Engineer: The target is a YjcQ family protein from Terribacillus saccharophilus: MLIALYTEYQKDIPIMGSITSELIGLDQAQFNFVLSKLNDAGLITNIKVHYTKTTAYPLIVYHNVSLTPLGIAFVEEKLGINPYEDGEEKSKSRK

The starting binder is: SEEEEKLLEDVLEDLEKFKYLIESQKDYVKEGSIESKQSVRGMYTDFVSELKKIEKKVKDKKIKYKIKEIIKMLDKMYIKVMNNQ

Backbone model:
């Protein structure tokens, strides 16, 4: 999910609503739970989460979900993308 | 029962969370936000589904009636937000 959000977020005109549960292959409850976890970790924003005692998943609403700077860095690290180091540093251990 | 009174108290607490969240989205829904509509619908359907399960399980008729009234309240809030665009 976070990679899909990252890919859309990097576009000149992002349409974050296009990143749906159907696109990700999750049901809506699973999708919302994953969003709540990403929000708790500080990786996304523009989501409101309230944890509950009577529902299996938190109550959640969102509009124009975005990645935080931490979320961007997290995705780039997981993908092995390091634009600052790859663009600035040449590997001295090889070259 | 004391257990069922606690369950109703938890329902009422979660109802206040629902009220806050749905109110926060009403302007976005009115403006046609697909994300906001999807998230409000998802939240509503999940909570109503859980309340119906709780209503069936509860034996105290007073508590069962209160849960039914809460479900009606959710329905009313949902319809108001989704149809008053």
């Amino acid at each position: 999910m976070l990679i899909a959000l990252y890919t859309e977020y990097q576009k000149d005109i992002p349409i974050m609503g296009s990143i749906t549960s159907e696109l990700i292959g999750l049901d809506q409850a699973q999708f919302n739970f994953v969003l709540s976890k990403l929000n708790d970790a500080g990786l996304i924003t523009n989501i409101k989460v309230h944890y509950t005692k009577t529902t299996a998943y938190p109550l959640i609403v969102y509009h124009n979900v975005s990645l935080t700077p931490l979320g961007i860095a997290f995705v780039e690290e997981k993908l092995g993308i390091n634009p600052y180091e790859d663009g600035e540093e040449k590997s001295k251990s090889r070259k | 029962s004391e257990e069922e009174e606690k369950l109703l108290e938890d329902v009422l607490e979660d109802l206040e969370k629902f009220k806050y969240l749905i109110e926060s989205q009403k302007d976005y829904v009115k403006e046609g936000s697909i994300e906001s509509k999807q998230s409000v619908r998802g939240m509503y359907t999940d909570f109503v589904s859980e309340l119906k399960k709780i209503e069936k399980k509860v034996k105290d008729k007073k508590i069962k009636y209160k849960i039914k009234e809460i479900i009606k309240m959710l329905d009313k809030m949902y319809i108001k937000v989704m149809n008053n665009q």

Analyst: All structures and binding outcomes here are computed, not measured.

Engineer: The first variant is L7->I + I34->L. Binder L7 grazes target T54, and I34 has no steady contact. True or false: it is predicted to outperform the starting binder.

Analyst: True, and it becomes the baseline. I7 has no steady contact, while L34 just reaches target G17. Such faint contacts don't explain the gain.

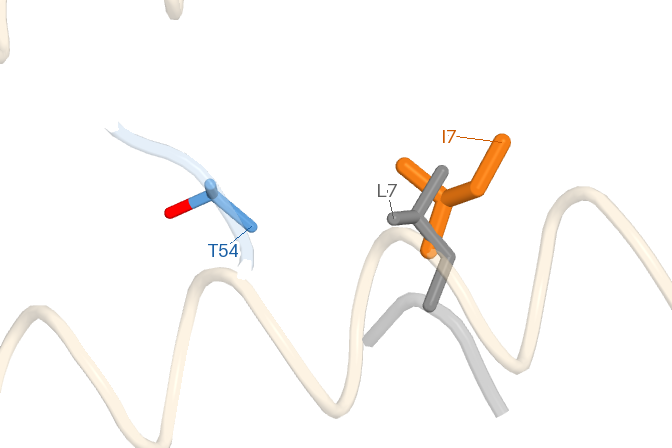
L7->I near target T54, with the old side chain gray, the new one orange and target residues blue. Each close-up shows one of several predicted models, with close polar atoms joined by dashes; only those that persist from model to model count as bonds in the text.

Engineer: Next is S33->D + E35->Q + D46->N. S33 hydrogen-bonds to target H63. E35 lies against target M16, G17, Y62 and H63 and bonds to the N64 and V65 backbone. D46 touches target A29 and A56 and bonds to the A56 and Y57 backbone. Is this worth synthesizing for tighter binding?

Analyst: Likely yes: predicted binding improves, and all three carry forward. D33 rests on H63, Q35 keeps its predecessor's contacts and adds packing on V65, and N46 bonds to the Y57 and P58 backbone. Amides may suit these sites because, unlike carboxylates, they can donate hydrogen bonds to backbone carbonyls, but no swap is isolated.

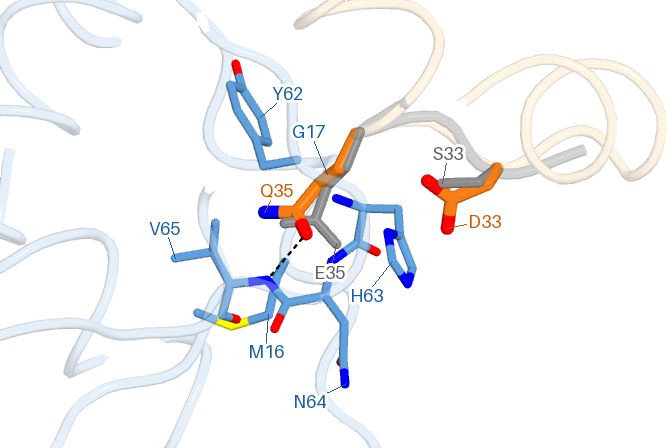
E35->Q and S33->D with target M16, G17 and Y62 through V65.

Engineer: G42, in the binder's second helix, brushes target Q28, A29 and N32. Could you check whether G42->E gives a stronger predicted partner?

Analyst: No, a far weaker one. E42 presses on Q28, while binder L34 and Q35 lose their packing on target G17 and M16. Glycine probably permits a close approach that a side chain obstructs.

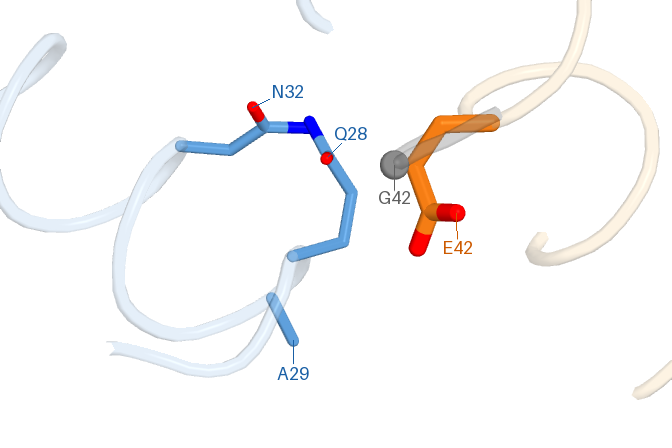
G42->E with target Q28, A29 and N32.

Engineer: E13 forms a salt bridge with target K53, and E50 rests on target T55. Is E13->D + E50->Q predicted to be stronger or weaker than the baseline?

Analyst: About on par, so neither is kept. D13 preserves the salt bridge, and Q50 stays on T55, adding a bond to the target's T54 backbone. Both apparently do much the same job as before.

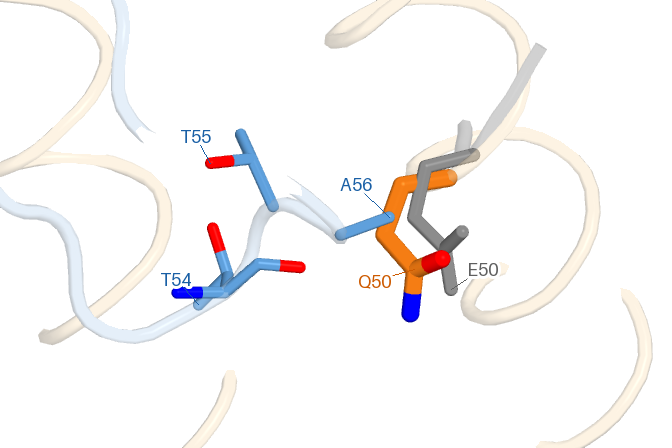
E50->Q with target T54, T55 and A56.

Engineer: S36 shares a backbone-to-backbone hydrogen bond with target Y62. Would S36->A bind less well in the model?

Analyst: No, it is predicted to bind better and becomes the baseline. A36 only skims target Y62 and H63, but binder Q25 gains a bond to the Y62 backbone, and binder Q38 reaches target Q28 and N32. Small, helix-favoring alanine may let its neighbors settle closer.

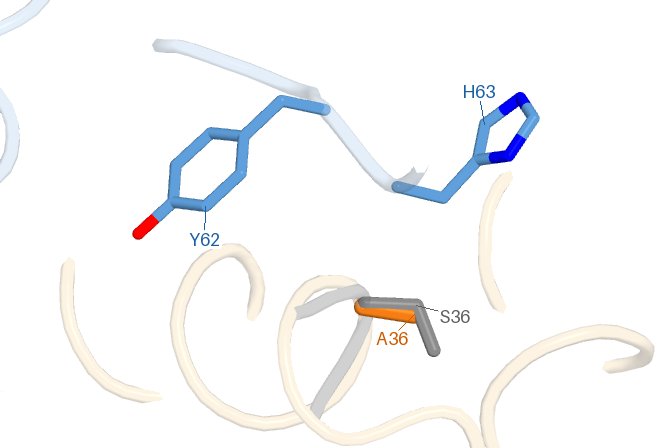
S36->A with target Y62 and H63.

Engineer: E50 still rests on target T55. What's the predicted verdict on E50->S?

Analyst: Favorable: binding improves, and S50 joins the baseline. It keeps the T55 contact and bonds to the target's A56 backbone. Since glutamine brought no gain in its paired swap, serine's short reach may matter more than removing the charge.

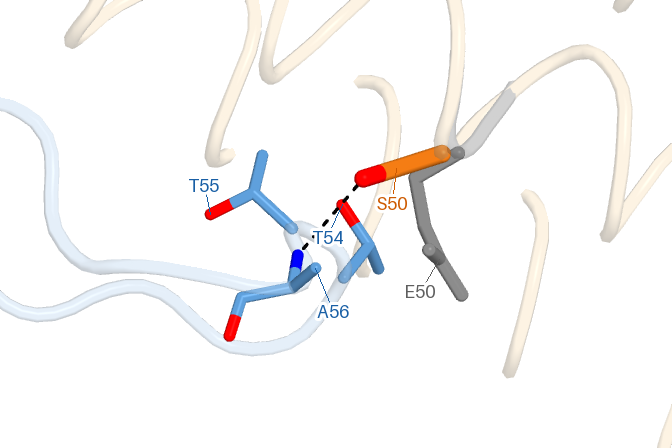
E50->S with target T54, T55 and A56.

Engineer: Now D14->H + G42->S. D14 touches target T52 and K53, bonding to the K53 and T54 backbone and the T54 side chain. G42 sits near target Q28, A29 and N32. True or false: this is predicted to beat the baseline.

Analyst: False, it does far worse, and the binder shifts position. H14 touches target T52 and L59 without those hydrogen bonds, and binder D10 loses its salt bridge to target K53. S42 meets Q28 and bonds to N32. Lost anchoring, crowding at 42, or both could be responsible.

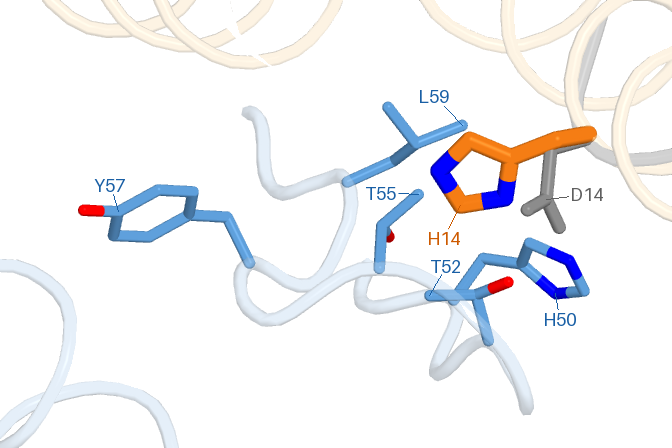
D14->H with target H50, T52, T55, Y57 and L59, the old binder overlaid on the new pose.

Engineer: E13 pairs with target K53, while G42 and T45 both lightly touch target Q28 and A29. Is E13->S + G42->M + T45->P worth making?

Analyst: No, it is expected to bind far worse. S13 and P45 have no steady contacts, and M42 lies against Q28 and A29. The lost salt bridge, bulk at 42 and a proline within a helix are all plausible causes.

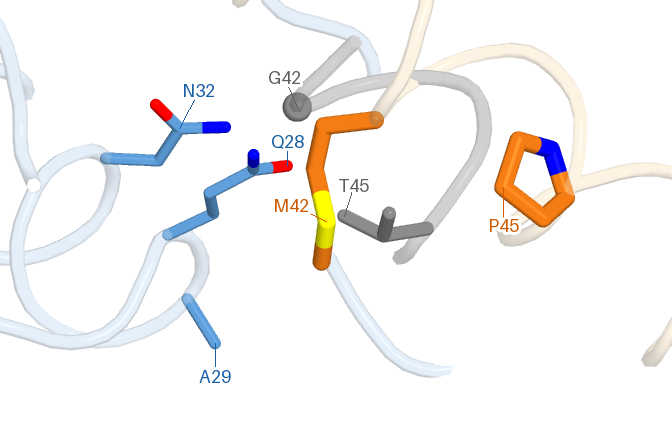
G42->M and T45->P with target Q28, A29 and N32.

Engineer: Besides E13's bridge to target K53, Q25 packs against target V61 and bonds to the Y62 backbone. Does E13->Y + Q25->G make a stronger predicted partner?

Analyst: No, a much weaker one. Y13 finds no steady contact, and G25 hardly reaches V61. Two polar links disappear, and glycine may also loosen the first helix. Their shares of the loss can't be separated.

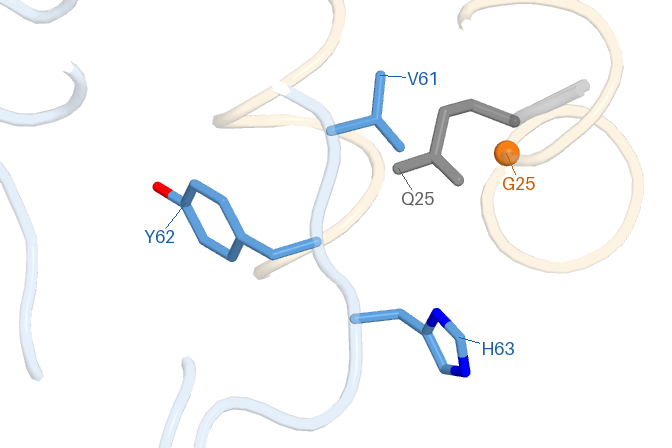
Q25->G with target V61, Y62 and H63.

Engineer: N46 touches target A29 and Y57 and bonds to the backbone of A56, Y57 and P58. Is N46->W stronger or weaker in the prediction?

Analyst: Far weaker. W46 spreads over target A29, T55, A56 and Y57, but retains only the Y57 backbone bond. This loop seems to prefer a compact hydrogen-bonding group to a broad ring.

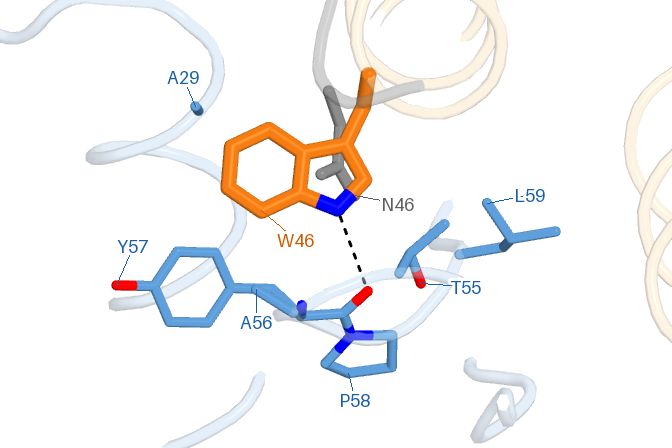
N46->W with target A29 and T55 through L59.

Engineer: A36 skims target Y62 and H63. Would A36->L be expected to bind less well?

Analyst: Yes, less well. L36 restores the backbone bond to Y62, but binder Q25 loses its own bond there, and binder L34 leaves target G17. The larger side chain probably unsettles the surrounding fit.

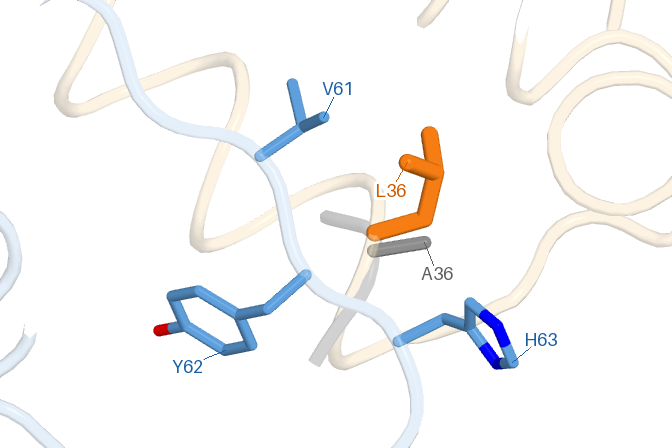
A36->L with target V61, Y62 and H63.

Engineer: What's the computed verdict on G42->V, at the glycine facing target Q28, A29 and N32?

Analyst: Strongly unfavorable. V42 meets Q28, while the binder's Q25 bond to target Y62 and L34 contact with target G17 vanish. Acidic and hydrophobic single swaps both do badly here, which suggests a lack of room.

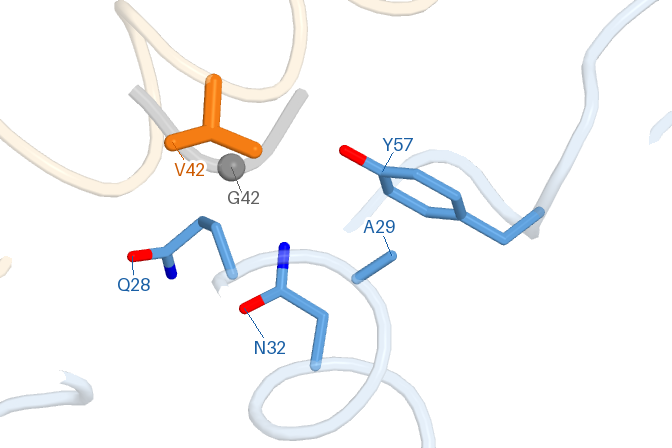
G42->V with target Q28, A29, N32 and Y57.

Engineer: D10 lies against target K53 and forms a salt bridge with it. True or false: D10->E is predicted to outperform the baseline.

Analyst: False, they tie, so D10 stays. E10 still touches K53 without the salt bridge. That pairing looks dispensable, perhaps because binder E13 also supplies one.

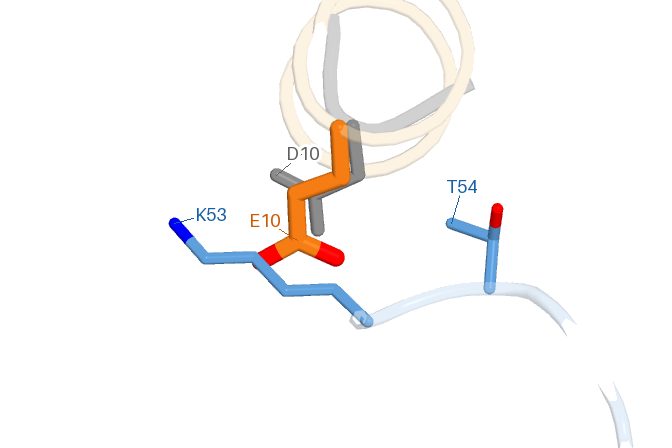
D10->E with target K53 and T54.

Engineer: K6 sits near the like charge of target K53, E13 pairs with that lysine, and L34 rests on target G17. Is K6->Q + E13->D + L34->P worth synthesizing?

Analyst: No, predicted binding is worse. Q6 has no steady contact, D13 keeps the salt bridge, and P34 still touches G17. The contacts offer little explanation. D13 appeared in an earlier tie, so proline's backbone constraint is a suspect, though an unconfirmed one.

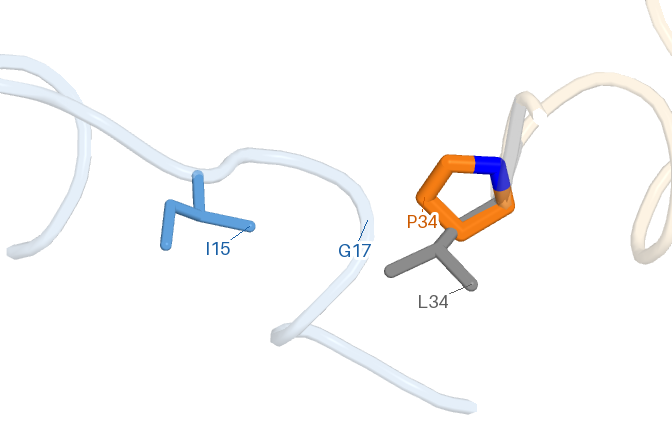
L34->P with target I15 and G17.

Engineer: R41 hydrogen-bonds to target S21 and Q28 and forms a salt bridge with target E22. Could you check whether R41->E is a stronger predicted partner?

Analyst: No, an equivalent one, and R41 stays. E41 keeps only packing against Q28, while binder T45 gains contact with target A29. Even charge reversal is tolerated, so arginine's links probably add little overall.

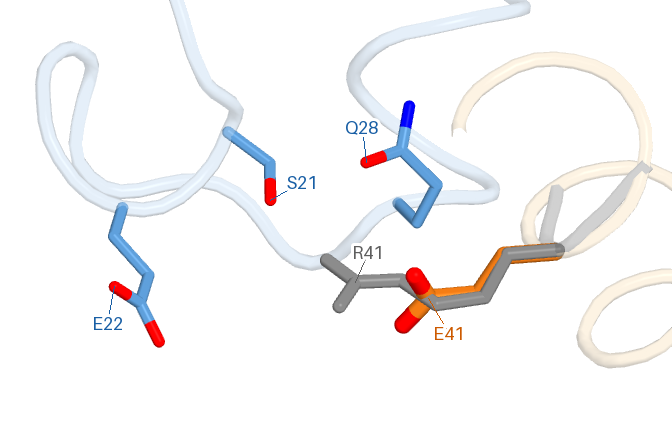
R41->E with target S21, E22 and Q28.

Engineer: Binder Y28 both lies against target H63 and hydrogen-bonds to it. Is Y28->Q predicted to be stronger or weaker?

Analyst: Much weaker. The new glutamine touches H63 without that bond, and binder Q25 switches its bond from the target's Y62 backbone to H63. Tyrosine's rigid ring and hydroxyl likely hold this arrangement together.

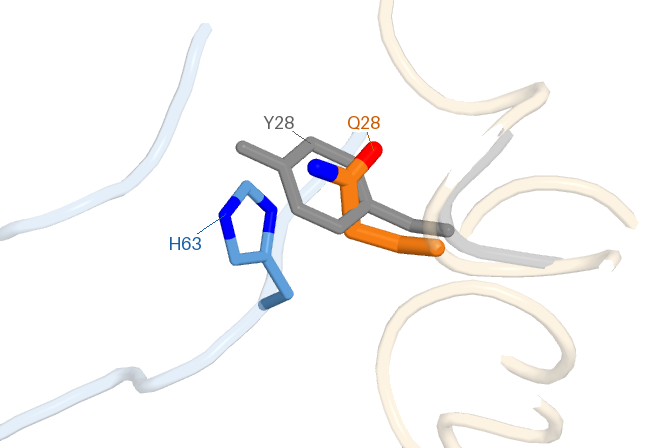
Y28->Q with target H63.

Engineer: Back to A36, just touching target Y62 and H63. Would A36->Q bind less well in the model?

Analyst: Yes, far less well. Q36 packs against H63, but binder Q25, L34 and Q35 lose links to target Y62, G17 and M16, respectively. Together with the leucine result, this suggests position 36 should stay small.

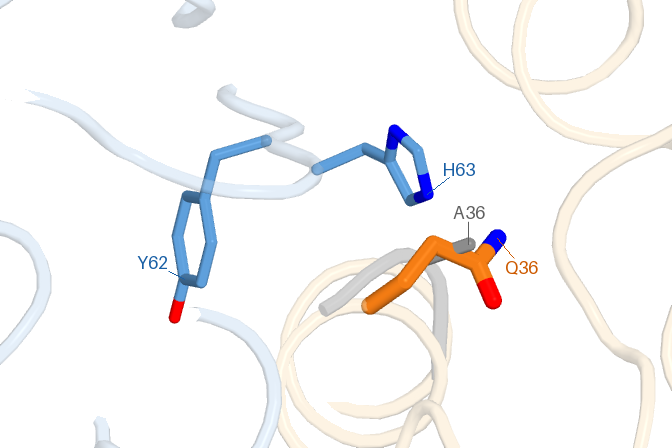
A36->Q with target Y62 and H63.

Engineer: I7 grazes target T54. What's the predicted verdict on reverting it with I7->L?

Analyst: Neutral, so I7 remains. L7 grazes T54 too. This hints that I34->L supplied the first variant's gain, although the baseline has changed since then.

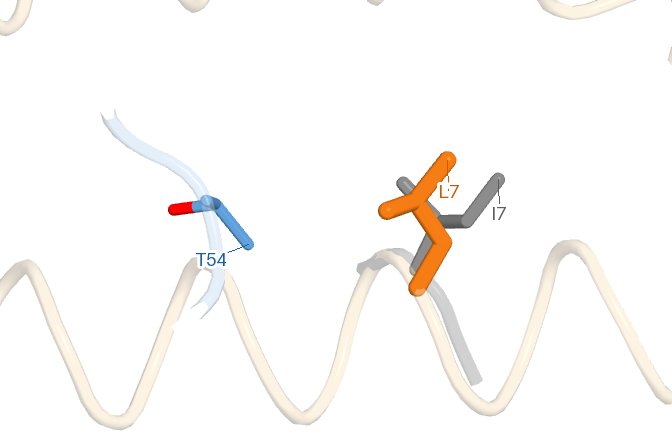
I7->L with target T54.

Engineer: L21 lies across target H50, L59 and V61. True or false: L21->F is predicted to outperform the baseline.

Analyst: False, it falls far short. F21 keeps those partners and adds target K48 and V49, but binder Y28 loses its bond to target H63, and binder L34 and Q35 lose packing. The ring may be too bulky for the rest of the binder to sit as before.

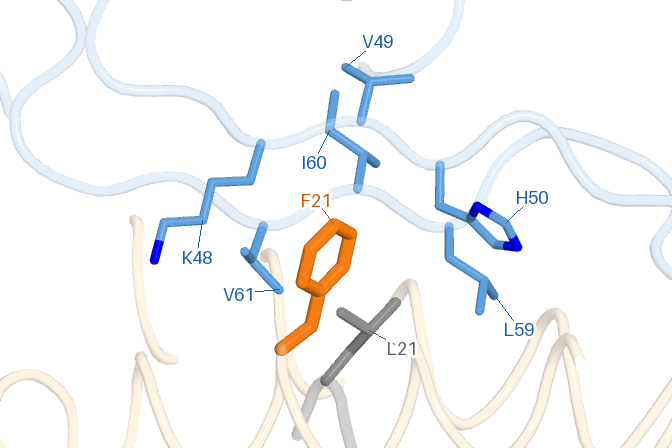
L21->F with target K48, V49, H50, L59, I60 and V61.

Engineer: Which design is best overall?

Analyst: The baseline carrying L7->I + S33->D + I34->L + E35->Q + S36->A + D46->N + E50->S. Its modelled interface is confident, and its predicted binding is far better than the starting binder's. The sequence is: SEEEEKILEDVLEDLEKFKYLIESQKDYVKEGDLQAKQSVRGMYTNFVSSLKKIEKKVKDKKIKYKIKEIIKMLDKMYIKVMNNQ

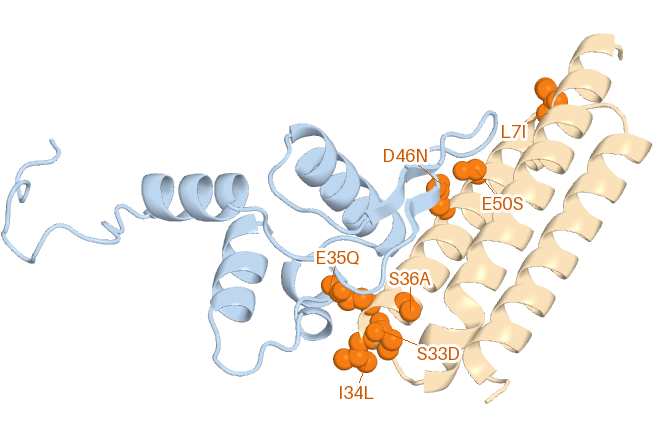
The final complex, with the target pale blue, the binder pale orange and side chains differing from the start as orange spheres.

Engineer: What does this target want from a binder?

Analyst: The predictions favor a close fit with polar groups reaching the target's backbone. On the binder, that means glycine at 42 facing target Q28, A29 and N32, alanine at 36 beside target Y62, and compact N46 and S50 along the target's T55 to P58 loop. They also favor leucine at 21 over target H50, L59 and V61, next to binder M43, and tyrosine at 28 against target H63.

The models also support binder D14 and an acid at 13 by the target's K53 loop, and glutamines at 25 and 35 along target Y62 to V65, though these change only in combined swaps. Binder positions 7, 10 and 41 tolerate the alternatives tried.

The predictions argue against any side chain at 42, long ones at 36, large rings at 21 or 46 and, less certainly, prolines in the second helix. Extra contact at one position often comes with losses elsewhere, so they favor side chains that preserve the fit of the whole interface.